Client: My target is L-threonylcarbamoyladenylate synthase from Bacteroidota, possibly just one domain of it: MANHFDLEPIITCLKNGGTILFPTDTIWGIGCDATRIEAVEKVFEIKKRDRHKPFVLLVSSVDMLKEYVEQVHPRVETLLAFHQRPLTIIYPKAKNLAPNACAADGSVAIRIVTDPFCQQLIASFAKPLVATSANIAGTPAPAHFGEISSSIIVGVNYVVKHRQMDKNMDQPSVIARIQPNGELEFIR

The starting design is a 65-residue minibinder: RKYVVVVFEDGGFRLMNLATDEVLHESPPVNPTDEDIKDFIEEFFGVKPEVQILNGDVYKFEVEN

Structure prediction before any mutation:
């Protein structure tokens, strides 16, 4: 059976600067176009999140990643090719992204998604997505769709109708920072 | 008081209090139409409030209590 997802209403929402509630390769998230300042601001507002705590961004491939960071070390490319768990890397120099999607020092946390839904969505949208857990800041992240607060459901512009009945969502990603010598420091 | 009905991908729906997240009702998968949801709301609350329909089959409304 082909993996056919109803992407058009989601892409239309994103292109209009809207926010979505969607299943990620890890847990349910709130997302938007990571290149649009006003869209990223809406996510901060919905989540009631401290502006000093930037989000994770999702891309669909290494080729896409390279459009949004200044440099990807060959060792990192090799790691990304063989990683088996969701992996978020903090890259030191972002480019072509909304400033409020990045840290104050210009760094940016990015994960390459591997699940078919997110890959097709992001590849079709052709821009990185903000992704943050689907909870109000300071409350526990939901384990599945049924735990998501009604304030988040009504606050987003579109609620994705995929994996809403899935109670076996993955754990949050591993996070690593790139050291000056090109080596990774694993943070969690 | 503000409420929301969410229709899930399997055709079931859930009624929640928007302020507290209290689940007031859960239905089996019945694949309701917009009118079915409005009829359910009227039966549950005894009134027919104005319903705002949001993208993703989300129904937001208010009932005075």
């Amino acid at each position: 059976m082909a993996n056919h997802f109803d992407l058009e209403p989601i892409i239309t929402c994103l292109k209009n600067g809207g926010t979505i509630l969607f299943p990620t390769d890890t847990i349910w998230g709130i997302g938007c176009d990571a290149t649009r300042i006003e869209a990223v601001e809406k996510v901060f507002e919905i989540k009631k999140r401290d502006r000093h705590k930037p989000f994770v961004l999702l891309v669909s491939s290494v080729d896409m990643l390279k459009e949004y960071v200044e440099q990807v070390h060959p060792r990192v490319e090799t790691l990304l090719a063989f990683h088996q768990r969701p992996l978020t890397i903090i890259y030191p120099k972002a480019k072509n992204l909304a400033p409020n999607a990045c840290a104050a020092d210009g760094s940016v946390a990015i994960r390459i998604v591997t699940d078919p839904f997110c890959q097709q969505l992001i590849a079709s949208f052709a821009k990185p997505l903000v992704a943050t857990s689907a909870n109000i800041a300071g409350t526990p992240a939901p384990a599945h769709f049924g735990e998501i607060s009604s304030s988040i459901i009504v606050g987003v512009n579109y609620v994705v109708k995929h994996r809403q009945m899935d109670k076996n969502m993955d754990q949050p990603s591993v996070i690593a920072r790139i050291q000056p010598n090109g080596e990774l420091e694993f943070i969690r | 008081r503000k409420y929301v009905v969410v229709v899930f991908e399997d055709g079931g729906f859930r009624l929640m209090n928007l302020a507290t997240d209290e689940v007031l009702h859960e239905s089996p998968p019945v694949n309701p139409t917009d009118e079915d949801i409005k009829d359910f709301i009227e039966e549950f609350f005894g009134v027919k409030p104005e319903v705002q329909i949001l993208n993703g089959d989300v129904y937001k409304f208010e009932v005075e209590n």

Where does it sit?

Consultant: Against the target's F145 to M165 stretch, a mix of helix and loop. The binder's first strand and the following loop run past target F145, I153, V154 and K161 to M165, while its second strand faces G146 and S150. All structures and binding outcomes here are computer predictions, not measurements. Each trial is compared with the reference, the best design so far.

Client: Binder F8, on the first strand, rests against target F145 and M165, and binder D57 forms a salt bridge with K161. What's the verdict on F8P/D57I?

Consultant: Unfavorable: predicted binding is far weaker, with no reliable placement of the binder. Proline removes an aromatic ring and suits strands poorly, while isoleucine cannot pair with lysine's charge. Either could be responsible.

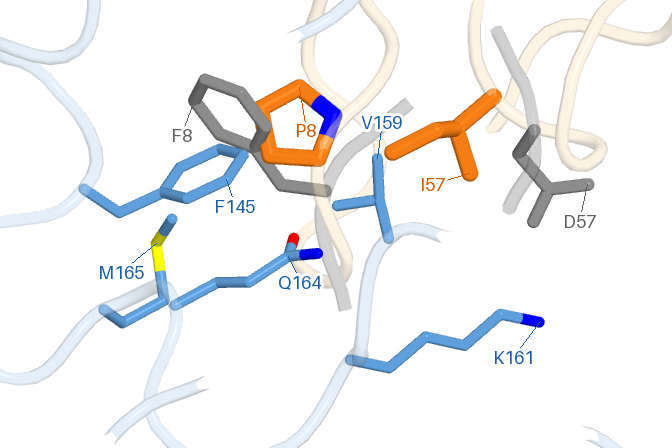
F8P/D57I near target F145, K161 and M165, with old side chains gray, new ones orange and target residues blue. Only one of the repeated predictions is pictured each time, with dashes for its possible hydrogen bonds; only those that persist from model to model count as bonds in the text.

Client: On the second strand, R14 hydrogen-bonds to the target's G146 backbone. Is R14Y tolerated?

Consultant: No, predicted affinity is lost. Tyrosine finds no lasting contact, probably because its rigid ring cannot reach the backbone as arginine does.

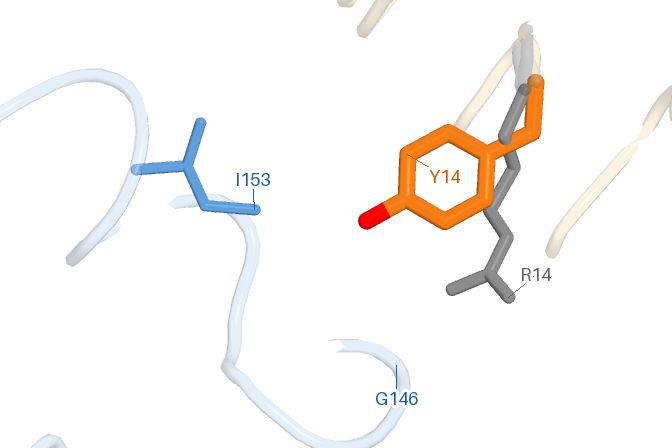
R14Y with target G146 and I153.

Client: Binder V7 makes a backbone hydrogen bond to K161, and G56, in a loop, grazes target Y158, V159 and K161. Does V7E/G56E enhance binding?

Consultant: No, it reduces predicted binding. Neither glutamate holds onto the target, despite the nearby lysine. Losing the backbone bond may matter, but the swaps can't be separated.

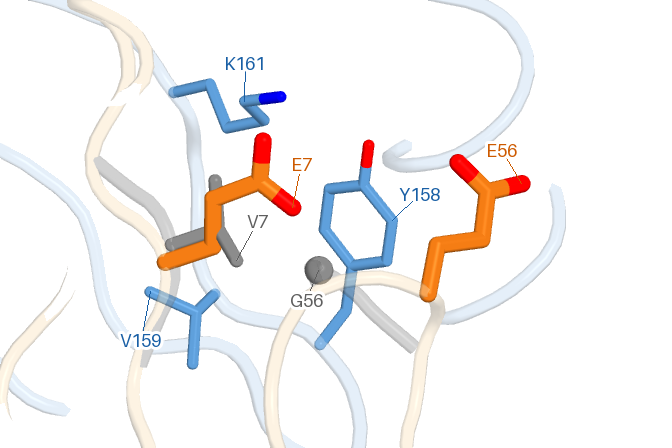
V7E/G56E with target Y158, V159 and K161.

Client: Just past V7, the loop residue E9 lies along target K161 to M165 and hydrogen-bonds to the backbone of R163, Q164 and M165. Can I order V7I/E9Y without worry?

Consultant: No, expected binding drops sharply, and no trustworthy pose emerges. Isoleucine is close to valine, so I suspect the bulky tyrosine, though this pair doesn't prove it.

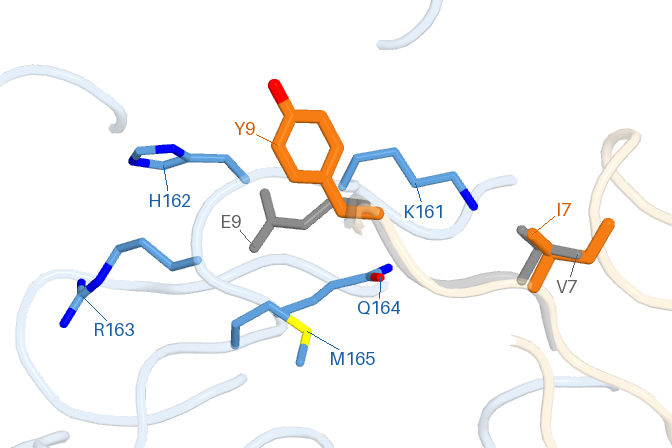
V7I/E9Y with target K161 through M165.

Client: What's the verdict on E9L alone, at that same loop contact?

Consultant: Unfavorable: much weaker predicted binding, again without a dependable pose. Leucine is roughly glutamate's size but has no carboxylate to accept hydrogen bonds from the target's backbone, so filling the space seems insufficient.

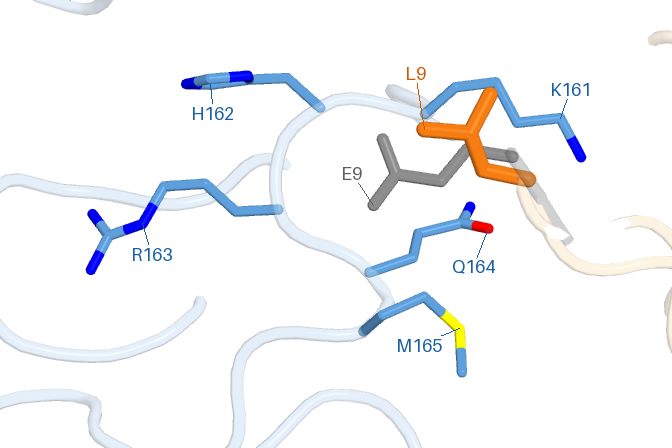
E9L with target K161 through M165.

Client: F8 touches target F145 and M165, and V58, on the fifth strand, touches I153. Is F8W/V58I tolerated?

Consultant: Yes, and predicted affinity even improves. Tryptophan keeps both partners and adds G146 and Q164, while isoleucine stays against I153. Either larger side chain might improve the packing. The reference now carries both.

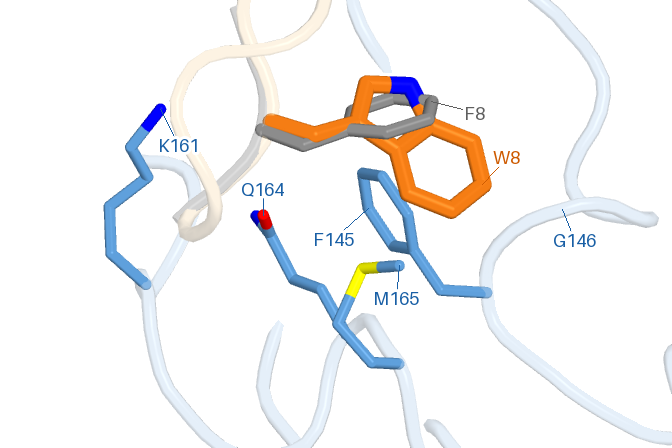
F8W with target F145, G146, K161, Q164 and M165.

Client: M16, on the second strand, leans on target S150, while D36, in the binder's helix, has no stable target contact. Does M16R/D36E enhance binding?

Consultant: Yes, it enhances predicted binding, and both swaps carry forward. R16 hydrogen-bonds to the target's I148 backbone, although binder L18 loses its backbone bond to S150. E36 stays off the interface, making arginine's polar reach the likelier explanation, though it isn't tested alone.

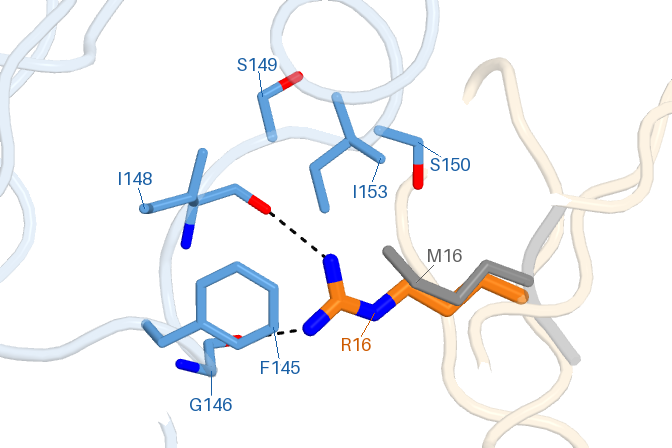
M16R with target F145, G146, I148, S149, S150 and I153.

Client: In this reference, V7 still bonds to K161, but R14 only brushes M165. Can I order V7L/R14K without losing binding?

Consultant: Yes, predicted binding should hold steady, so the reference stays. L7 keeps the bond, which uses the backbone rather than the side chain. K14 makes no lasting contact, but arginine has little to give up in this background.

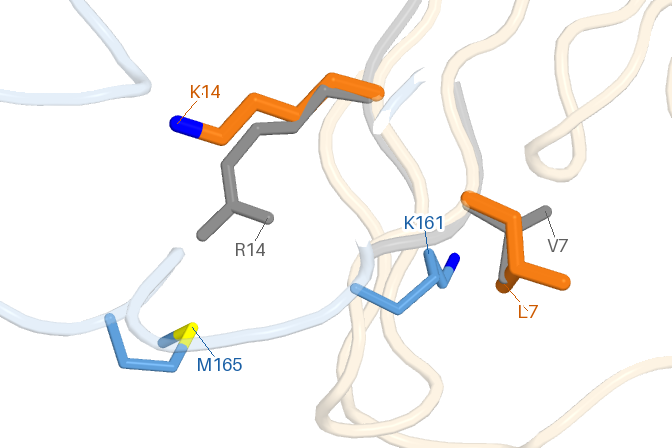
V7L/R14K with target K161 and M165.

Client: W8 covers target F145, G146, Q164 and M165, and E9 has its hydrogen bonds along R163 to M165. What's the verdict on W8Y/E9P?

Consultant: Unfavorable: far weaker binding is predicted. Y8 retains F145 and M165, while P9 touches Q164 and M165 without hydrogen bonding. Elsewhere, binder R14 regains G146, K60 meets V154, and N55 shifts its bond from N157 to V159. Proline, lacking both a carboxylate and a backbone NH, is my main suspect.

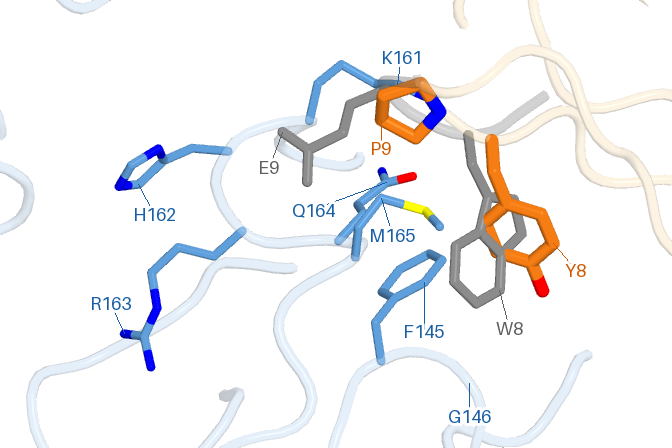
W8Y/E9P with target F145, G146 and K161 through M165.

Client: Is E9T tolerated in place of that hydrogen-bonded glutamate?

Consultant: No, predicted affinity falls. Threonine touches K161 and Q164 and keeps the backbone bond to Q164, but the side-chain bonds disappear, and binder W8 loses Q164. Threonine is polar, yet apparently too short to stand in for glutamate.

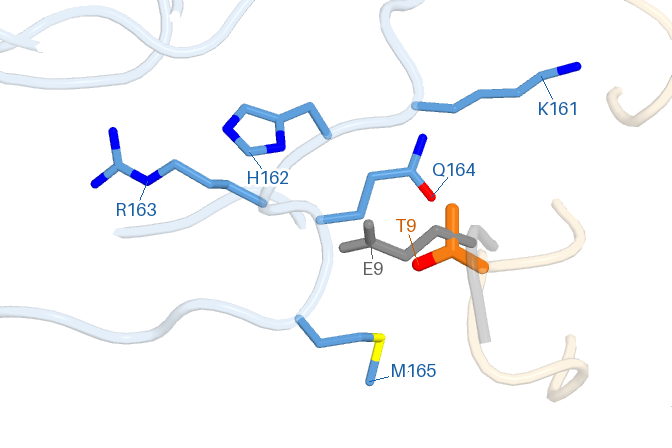
E9T with target K161 through M165.

Client: G56 now has no persistent target contact. Does G56A enhance binding?

Consultant: No, predicted binding is essentially unaltered. Alanine also stays clear of the target, and the loop seems to accommodate a methyl group. The reference keeps glycine.

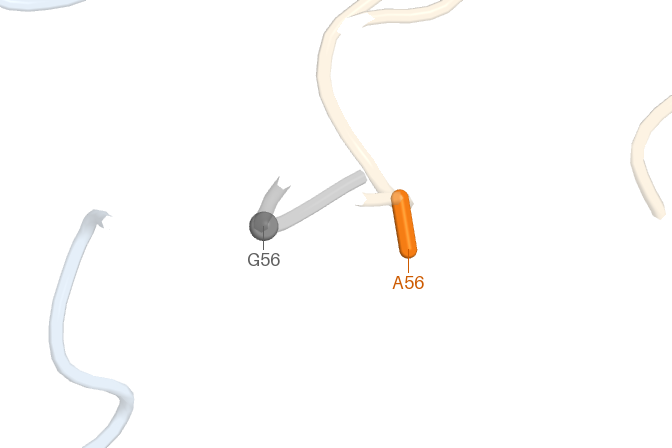
G56A, with the old binder laid onto the new pose and no target residue near enough to draw.

Client: W8 spans target F145, G146, Q164 and M165, while G12, on the second strand, is out of contact. Can I order W8Y/G12S safely?

Consultant: Yes, expected binding holds about level, so the reference is unchanged. Tyrosine keeps only F145 and M165, and serine adds no contact. Tryptophan's extra reach looks dispensable, which also points to proline as the problem in W8Y/E9P.

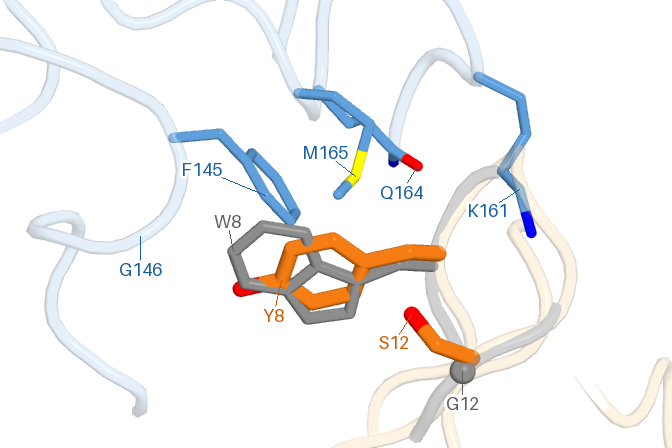
W8Y/G12S with target F145, G146, K161, Q164 and M165.

Client: What's the verdict on W8F, putting the original residue back against F145 and M165?

Consultant: Favorable: stronger predicted binding, and this becomes the reference. The ring gives up G146 and Q164, but binder R14 recovers its bond to G146 and K60 packs against V154, while D21 loses a bond to S149. The smaller ring may leave R14 room. It also hints that V58I drove the earlier gain, though the background has since changed.

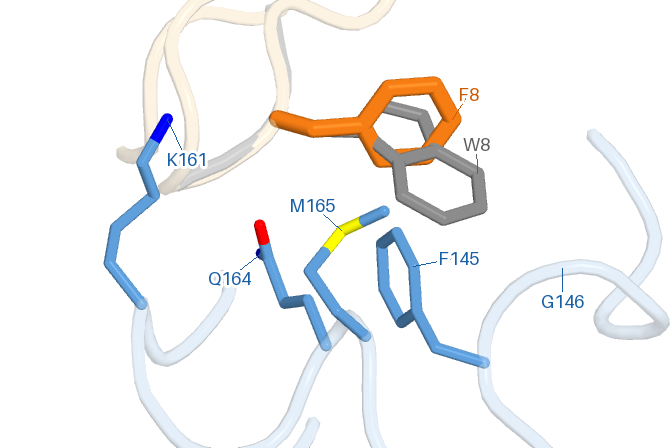
W8F with target F145, G146, K161, Q164 and M165.

Client: V7 bonds to K161, and R16 now bonds to both the target's I148 backbone and S150. Is V7D/R16N tolerated?

Consultant: No, much of the predicted affinity is lost. D7 keeps the backbone bond, but N16 merely skims S150. Binder D21 regains S149, and K60 leaves V154. Asparagine may be too short, and aspartate is a poor strand former, so both could contribute.

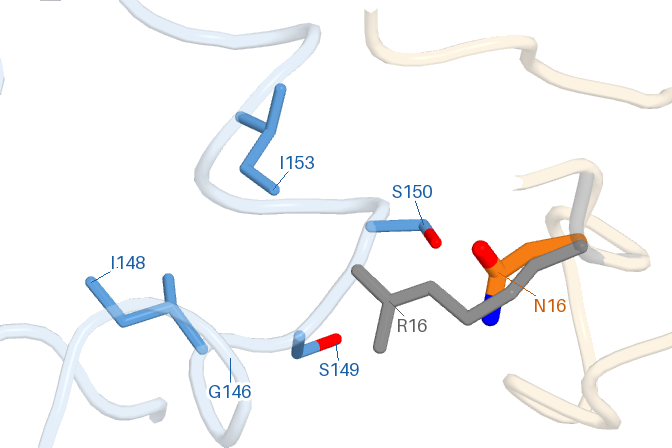
R16N with target G146, I148, S149, S150 and I153.

Client: V6, on the first strand, nestles against target F145 and I153, and N17, on the second, only just reaches S150. Does V6A/N17S enhance binding?

Consultant: No, it greatly reduces predicted binding. Alanine loses both hydrophobic partners, while serine still grazes S150 and binder D21 regains S149. A gap left by valine is the likelier cause, though the swaps come together.

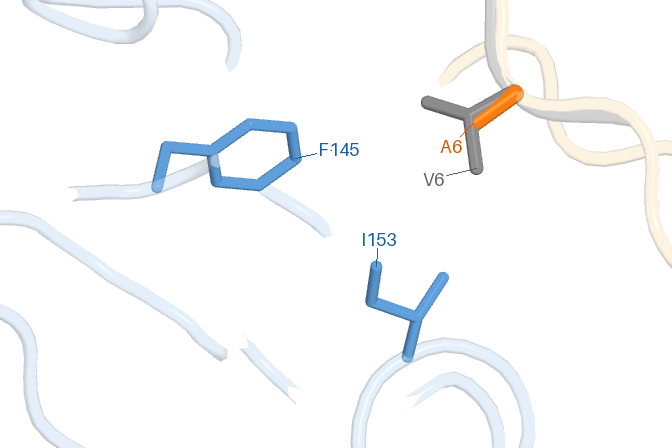
V6A with target F145 and I153.

Client: F8 sits against F145 and M165, and R14 bonds to G146. Can I order F8N/R14E without worry?

Consultant: No, predicted binding drops steeply. N8 keeps only M165, and E14 has no stable partner. Binder E9 also loses M165, and K60 loses V154. Asparagine offers F145 no ring, and glutamate cannot donate a hydrogen bond to a backbone carbonyl, so either may hurt.

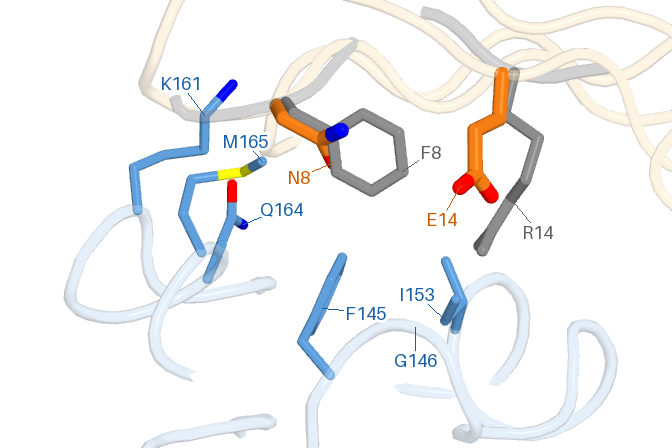
F8N/R14E with target F145, G146, I153, K161, Q164 and M165.

Client: K2, near the start of the first strand, doesn't engage the target. What's the verdict on K2E?

Consultant: Indifferent: no real change in predicted binding, and the reference stands. Glutamate is also out of contact, so charge here seems unimportant. Binder K60 slips off V154 at no evident cost.

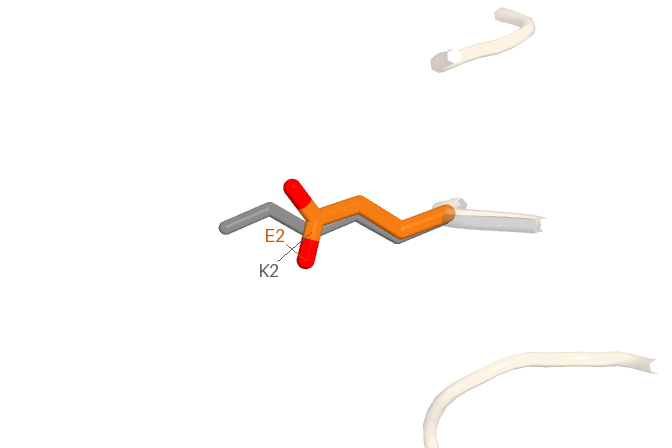
K2E, with no target residue near enough to draw.

Client: R1 and V5, on that same strand, also lack steady target contacts. Is R1P/V5I tolerated?

Consultant: Yes, with predicted affinity about unchanged, so neither is adopted. Neither new residue engages the target, and a proline at the chain's tip presumably disturbs little.

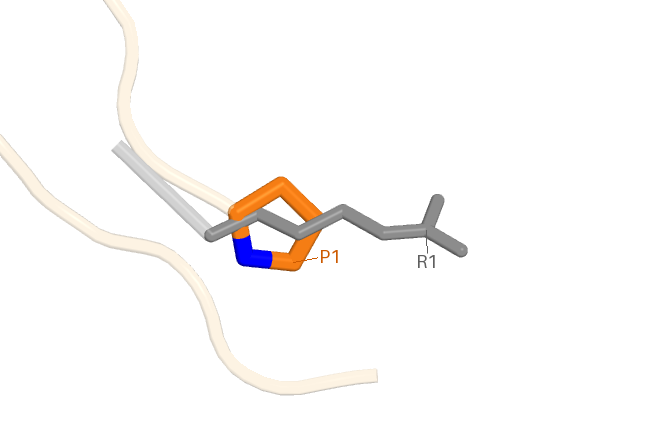
R1P, with no target residue near enough to draw.

Client: Which design comes out best overall?

Consultant: The reference from the W8F trial, which differs from the start by M16R/D36E/V58I. It has a confidently modelled interface and far better predicted binding than the start. Its sequence is: RKYVVVVFEDGGFRLRNLATDEVLHESPPVNPTDEEIKDFIEEFFGVKPEVQILNGDIYKFEVEN

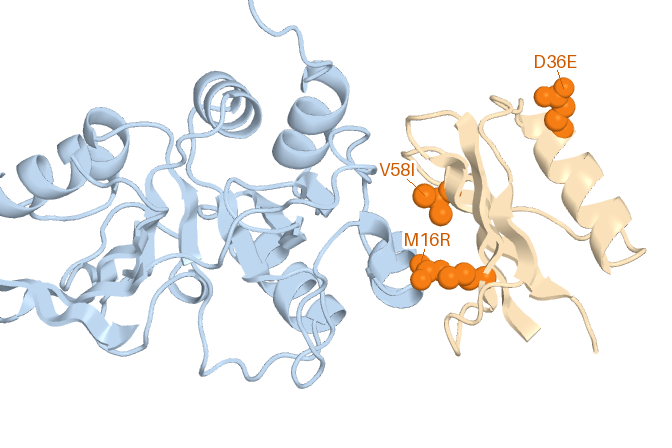
The final complex, with the target pale blue, the binder pale orange and side chains that differ from the start as orange spheres.

Client: So what does this target want from a binder?

Consultant: The predictions most clearly favor glutamate at binder position 9, hydrogen-bonding to the target's R163 to M165 backbone. Every variant replacing it fares worse.

They also favor hydrophobic cover over target F145, I153 and V154. That means valine at 6, an aromatic ring at 8, preferably phenylalanine, and probably isoleucine at 58, which reaches I153 and V159 in the final model. Binder V4, L18 and L54 cover V154, though no trial tests them.

Beside that patch, they favor long hydrogen-bond donors: arginine at 14 for G146, and probably at 16 for I148 and S150. Position 7 bonds to K161 through its backbone and accepts valine or leucine. The D57 salt bridge to K161 is retained, but never tested alone.

Avoid replacing E9 or putting tyrosine at 14. On the less certain evidence of paired swaps, also avoid shrinking 6 or 16, removing the ring at 8, and placing acids at 7 or 14. The binder's first two positions look tolerant, but the swaps tried there bring no predicted gain.